The starting design was an antibody Fv directed at a dinitrogenase iron-molybdenum cofactor biosynthesis protein from Ruminococcus sp. Every structure and outcome here was computed, not measured.

The target: MKIAVPYLDGKVNPAFGRSRYFKLYDIADGRIVSTAVIDNGGFEHTGLITHLKNNGVTLALVGNIGQHGADAFAEAGIELYTCNSDDADTVVSKYLDGTLELKKELRGCSFAG

The starting design: VH: QVQLKESGPGLVAPSQSLSITCTVSGFSDTGYGVSWIRQPPGKGLEWLGVIGSFGNKYYNSAFLSRLSISKDNSKSQVFLKMNSLQTDDTAIYYCVRRSAGTDQVWGAGTTVTVSS VL: DVLMTQTPLSLPVSLGDQASISCRSSQSLDVGFGPNLLEWYLQKPGQSPQLLIYKVSNRYSGVPDRFSGSGSGTDFTLKINRVEAEDLGLYYCFQTLQFPWTFGGGTKLEIK

Backbone model:
């Protein structure tokens, strides 16, 4: 399993659709085995989702996303959850231990579809 | 191979405190949550609380005033303390290590009887 | 708190029957487009509970394919296609979306 978050200065970047960087977390045996920060490859919006899929991402944790972005994640077969912005490593670790508080509904779009 | 073992007092008098230790072996104490669950005799499962990898804690509201969960990472141990025990606190107490539904390990449980 | 209601409380079956267990939550478990955080457990007599299904429909490692989960929102179902003797015991649903995490009341799968 590989988890991605949009990444800015150690934190989950709430602006998914224009995030310059993503932090990728390789998960094996229920733990983080490696991490990497990648750039957005010059992509924006739905092109970012294809870029993440091409990097082996299977799950994304994002701050804000609109309906069109969420649909594009579903089409790419990438699981998607939304959460409040916080330290990126903390967010991923809380997801893994089951204590991450997830948003129960989509918000207005920071990522136009 | 990860294993969890609960160690508790067995018999406790009413109004006293319960302390149970969950010892985690065969794994690092980082990156995982430990949850506490109990089962009274002949009844269902009841979630008591969880401590996350960063020490963040959440409790069942019914126990909030008398329950605490803590950990000692250097010993790979997680602790449950419950004050003001009553006879209806008699149960099997379990600790459970979770990792996002992909790796989950239960202890065998420890029976606590609250009786004079 | 999210109340989880299981039905039936007792489900007598013959070996080889299909069994179906319902779990209903008092609040929606929807989180947008991600899978709902709903698990199913089996507790065999004298044993600790064991995870069968996570995120509604994913079988945990080693769980036979005769177990399947489905549902969304407030309504969830565990199905066992052709019950075997090793499937007998207590079944629980469990939600981990919202604190406090809550179990259903349990369903006893037993021989007629």
């Amino acid at each position: 399993m590989k988890i991605a978050v949009p990444y800015l200065d150690g934190k989950v970047n709430p602006a998914f659709g224009r995030s310059r960087y993503f932090k990728l977390y390789d998960i094996a045996d229920g733990r983080i085995v490696s991490t990497a920060v990648i750039d957005n490859g010059g992509f924006e919006h739905t092109g970012l989702i294809t870029h993440l899929k091409n990097n082996g991402v299977t799950l994304a944790l994002v701050g804000n996303i609109g309906q069109h972005g969420a649909d594009a994640f579903a089409e790419a077969g990438i699981e998607l959850y939304t959460c409040n912005s916080d330290d990126a490593d903390t967010v991923v670790s809380k997801y893994l231990d089951g204590t991450l508080e997830l948003k129960k509904e989509l918000r207005g779009c920071s990522f136009a579809g | 191979q990860v294993q969890l073992k609960e160690s508790g007092p067995g018999l406790v008098a009413p109004s006293q405190s319960l302390s149970i230790t969950c010892t985690v072996s065969g794994f690092s104490d980082t990156g995982y949550g430990v949850s506490w669950i109990r089962q009274p005799p002949g009844k269902g499962l009841e979630w008591l609380g969880v401590i996350g990898s960063f020490g963040n804690k959440y409790y069942n509201s019914a126990f909030l005033s008398r329950l605490s969960i803590s950990k000692d990472n250097s010993k790979s141990q997680v602790f449950l303390k419950m004050n003001s025990l009553q006879t209806d606190d008699t149960a099997i107490y379990y600790c459970v290590r979770r990792s996002a539904g992909t790796d989950q390990v239960w202890g065998a449980g420890t029976t606590v009887t609250v009786s004079s | 708190d999210v109340l989880m209601t299981q039905t039936p409380l007792s489900l007598p079956v013959s070996l080889g029957d299909q069994a179906s267990i319902s779990c209903r939550s008092s609040q929606s478990l929807d989180v947008g487009f991600g899978p709902n955080l709903l698990e199913w457990y089996l507790q065999k007599p004298g044993q600790s509970p064991q995870l069968l299904i996570y995120k509604v429909s994913n079988r945990y490692s080693g769980v036979p394919d005769r177990f399947s989960g489905s549902g969304s929102g407030t309504d969830f179902t565990l199905k066992i296609n052709r019950v075997e003797a090793e499937d007998l015991g207590l079944y629980y649903c469990f939600q981990t979306l919202q604190f406090p995490w809550t179990f259903g009341g349990g369903t006893k799968l037993e021989i007629k």

Numbering runs sequentially along each chain. Binder residues are labelled heavy or light, and unlabelled residues are the target's.

The heavy chain gripped the helix carrying T90, L96 and D97. Light CDR1 lay along the strand at L80 and Y81, light K55 formed a salt bridge with E79, and light CDR3 met the loop from G98 to K104.

## Design 1

Heavy Y58F, heavy S99L and light S28D together came out about level with the start in silico. Heavy F58 added contact with E101, but heavy L99, lacking a hydroxyl, gave up the hydrogen bond to G30, and light D28 let go of K104. Gains and losses may have cancelled. The start remained the reference, the design to beat.

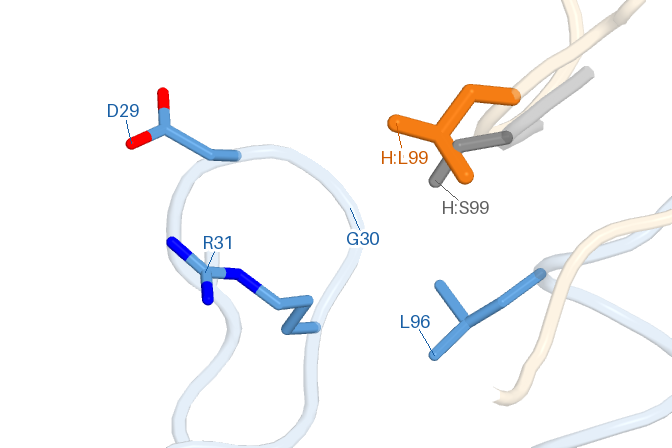
Heavy S99L near D29, G30, R31 and L96, with the old side chain gray, the new one orange and target residues blue. In every panel, a dashed line is a polar contact in that particular model; the text goes by what most predictions agree on, which may be fewer bonds.

## Design 2

Heavy A100V with light F33Y outperformed the start in silico. Heavy V100 kept the backbone hydrogen bond with L96 and still rested on Y95. The light-chain ring shifted from Q67 and L106 toward L80, keeping A70. Tyrosine may suit this partly polar, partly greasy patch, though neither swap was tested alone. This became the reference.

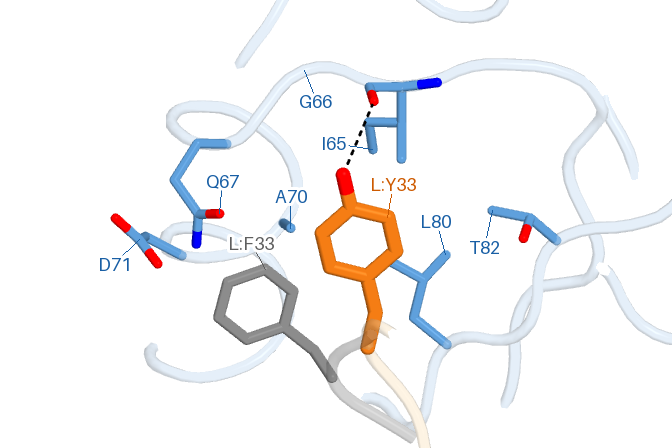
Light F33Y among Q67, A70 and L80.

## Design 3

Heavy V50I, heavy F54W and light F99Y were disfavored by the calculation and dropped. Heavy I50 reached T99, but light Y99 eased away from it. Heavy W54 met only T90 and S93, as phenylalanine had, so its extra bulk apparently bought nothing.

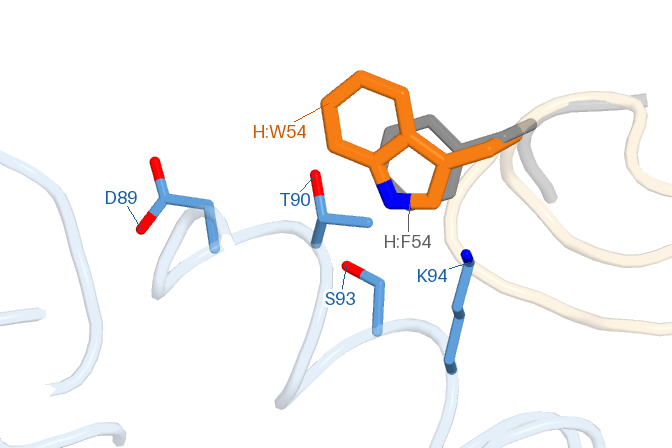
Heavy F54W beside T90, S93 and K94.

## Design 4

With heavy S53V, heavy F54L and light G32A, the design outperformed the reference in silico and replaced it. Where glycine had only grazed E105, light A32 nestled against E105 and L106 and formed backbone hydrogen bonds with K103 and K104. Alanine, being less flexible, may have steadied the loop. Heavy L54 added K94, while heavy V53 traded a hydrogen bond to D97 for contact with S93. The credit could not be divided.

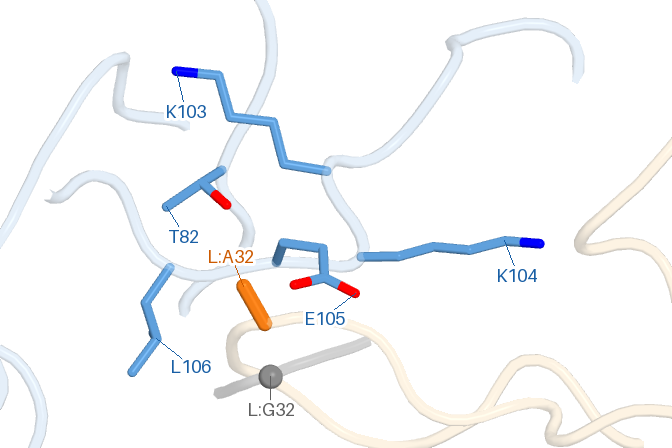
Light G32A alongside K103, K104, E105 and L106.

## Design 5

Heavy R97K, light V31Q and light G34V underperformed badly in silico, so the reference stood. Heavy K97 lost arginine's hydrogen bond to the D29 backbone. Polar light Q31 left the hydrophobic Y81 and L102 for K104. Light V34 touched Y81 but lost the backbone pairing with L80, which may depend on glycine's conformational freedom.

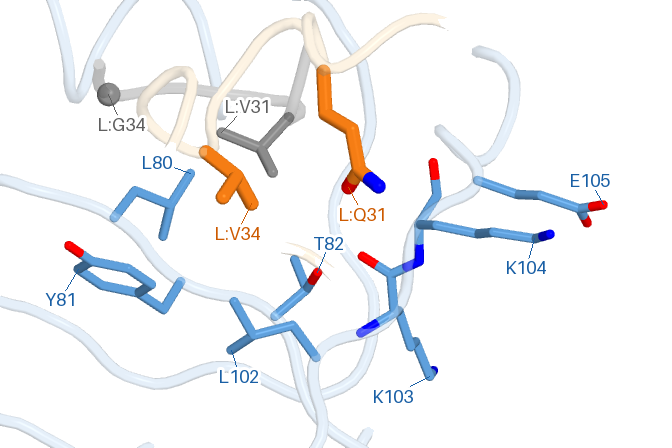
Light V31Q and light G34V near L80, Y81, L102 and K104, with the old binder laid onto the new pose.

## Design 6

The pairing of heavy Y32E and light P35M was disfavored by the calculation and set aside. Light P35 had sat against E79 and Y81, its backbone hydrogen-bonded to Y81; methionine merely brushed E79. Heavy E32 lost a faint contact with D29, perhaps because the acids repelled each other.

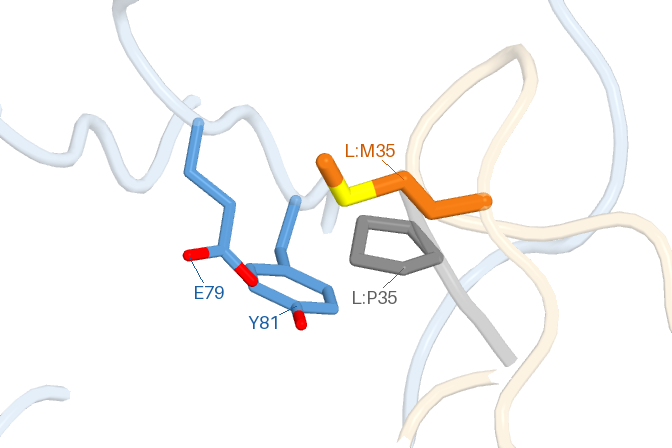
Light P35M beside E79 and Y81.

## Design 7

Light P35M, this time with light F99Y, was strongly disfavored by the calculation, and neither was kept. Light Y99 hydrogen-bonded to the T99 backbone and reached E101, yet methionine again made only glancing contact with the strand. Losing proline's snug fit was a plausible cost in both designs.

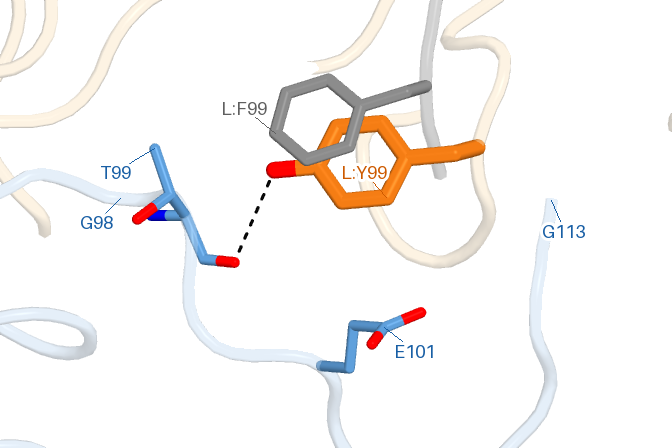
Light F99Y near G98, T99 and E101.

## Design 8

Heavy G33D and light Y33N underperformed by a wide margin in silico and were discarded. The complex could not be modelled reliably, so only the old contacts offer clues. Light Y33 had spread across I65, A70, L80, T82 and L106, a surface that small, polar asparagine would struggle to cover. Heavy G33 had been close to D97, probably a poor neighbor for another acid.

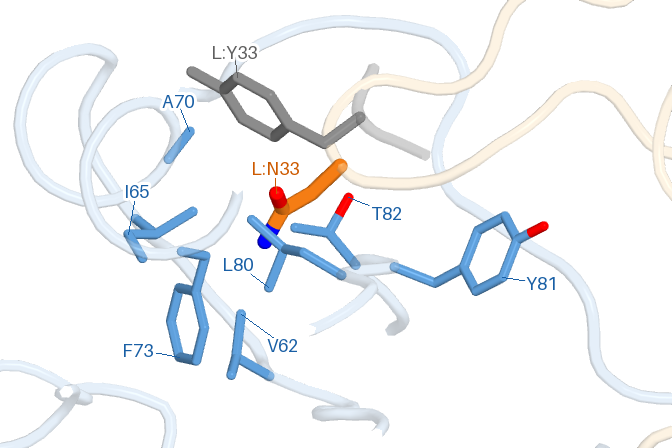
Light Y33N near I65, A70, L80 and T82, with the variant laid onto the earlier design's pose.

## Design 9

Next came heavy V100I, heavy D103F and light P35L, which the calculation strongly disfavored. Heavy I100 exchanged Y95 for M1 and G30. Heavy F103 removed a like-charge pairing with D29 but found no steady partner. Light L35 lost E79 and the hydrogen bond to Y81, again suggesting that proline mattered. The reference was unchanged.

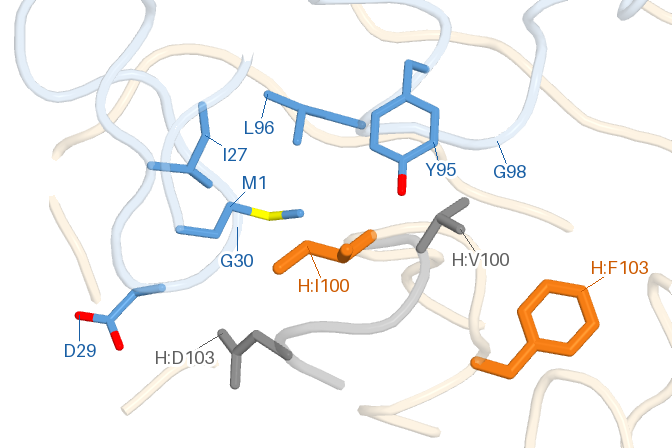
Heavy V100I and heavy D103F near M1, D29, G30, Y95 and L96.

## Design 10

Heavy Y32F, the reversion heavy V53S and light Q98D were favored by the calculation, giving a new reference. Light D98 turned a hydrogen bond with K104 into a salt bridge. Heavy S53 regained its hydroxyl's bond to D97, which heavy F32 now skimmed and the heavy G33 backbone also engaged. Better polar matching probably helped, though no swap was isolated.

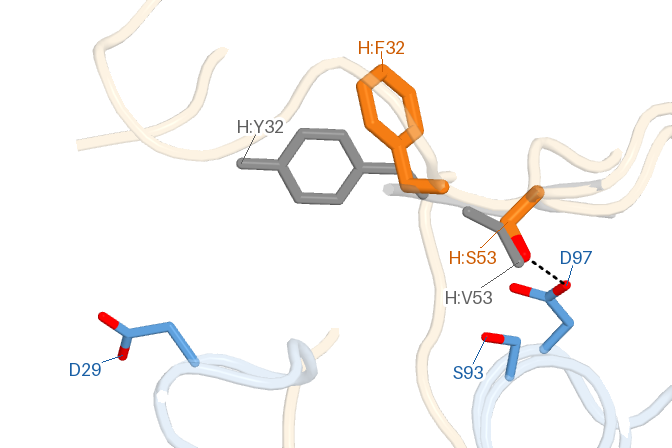
Heavy V53S and heavy Y32F near D29, S93 and D97.

## Design 11

Combining heavy G101I, heavy T102Y and light V31L gave a design that greatly underperformed in silico and went no further. Heavy I101 took over M1, heavy Y102 had no lasting contact, and light L31 kept valine's partners. Nearby, heavy S99 lost G30 and L96, hinting that added bulk disturbed heavy CDR3.

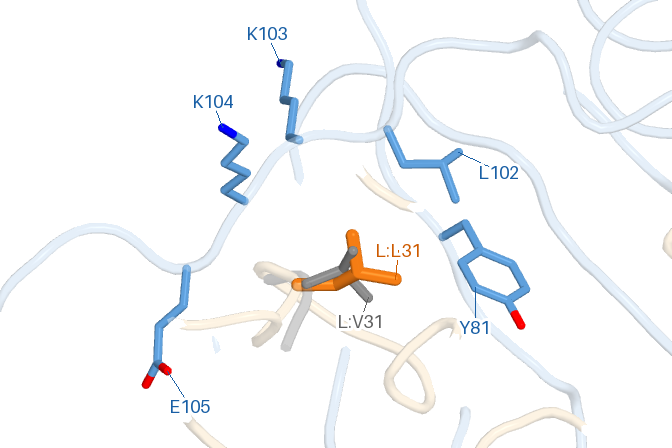
Light V31L beside Y81 and L102.

## Design 12

Heavy L54V, light V31L and light A32P were disfavored by the calculation, leaving the reference in place. The shorter heavy V54 lost S93, while light L31 still met Y81 and L102. Light P32 stayed against the target loop without the backbone bonds to K103 and K104, plausibly because proline lacks an amide hydrogen and constrains the backbone.

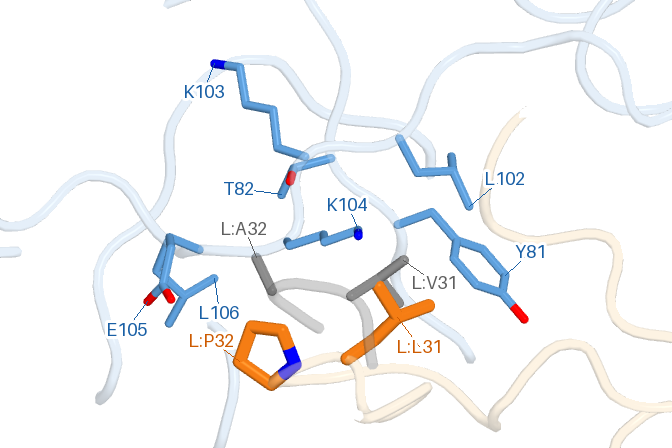
Light A32P and light V31L near Y81, L102, K103 and K104.

## Design 13

Heavy T102Y with light A32R underperformed in silico and was not carried forward. This time heavy Y102 touched M1, I27, D29 and G30. Light R32, however, held only K103, losing the K104 backbone bond and alanine's contacts with E105 and L106. Arginine may have been too long to sit there.

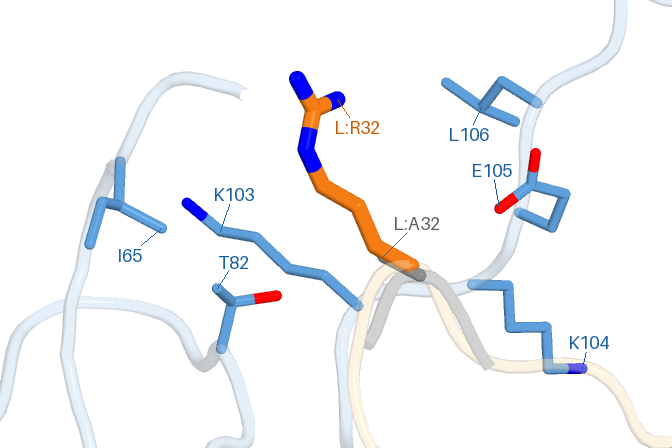
Light A32R near K103, K104, E105 and L106.

## Design 14

When heavy G101I accompanied light A32R, the calculation disfavored the result, and the reference held. Heavy I101 reached M1, Y95 and L96, where glycine had no steady partner, but heavy S99 again lost G30 and L96. Light R32 repeated its losses, now with its positive charge close to that of K103.

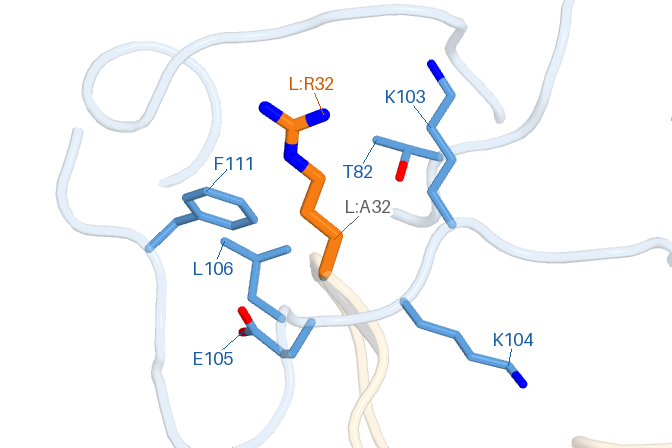
Light A32R beside the target loop from K103 to L106.

## What the predictions favor

Design 10 was the best overall, far outperforming the start in silico with a confidently modelled interface. It carried heavy Y32F, heavy F54L, heavy A100V, light G32A, light F33Y and light Q98D.

Its sequence: VH: QVQLKESGPGLVAPSQSLSITCTVSGFSDTGFGVSWIRQPPGKGLEWLGVIGSLGNKYYNSAFLSRLSISKDNSKSQVFLKMNSLQTDDTAIYYCVRRSVGTDQVWGAGTTVTVSS VL: DVLMTQTPLSLPVSLGDQASISCRSSQSLDVAYGPNLLEWYLQKPGQSPQLLIYKVSNRYSGVPDRFSGSGSGTDFTLKINRVEAEDLGLYYCFQTLDFPWTFGGGTKLEIK

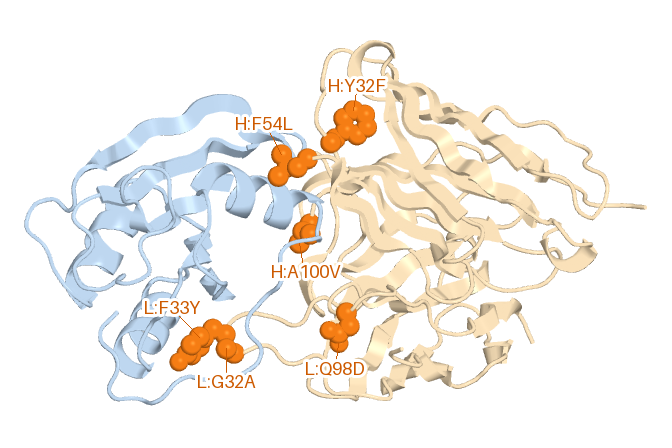
The final complex, with the target pale blue, the binder pale orange and side chains that differ from the start as orange spheres.

Because swaps always came in groups, preferences at single positions are inferences. In light CDR1, the predictions favored close fit and backbone pairing: hydrophobic light V31 on Y81 and L102, small light A32 along K103 and K104, aromatic light Y33 over A70 and L80, and light G34 and light P35 against the strand. The best design also matched charges, with light K55 facing E79 and light D98 facing K104.

At the helix, the predictions favored a hydroxyl on heavy S53 for D97, and moderate hydrophobic side chains in heavy L54 and heavy V100. They disfavored designs that enlarged heavy G101 or heavy T102, put acids near D29 or D97 through heavy CDR1, replaced light P35, or broke the backbone pairing of light CDR1.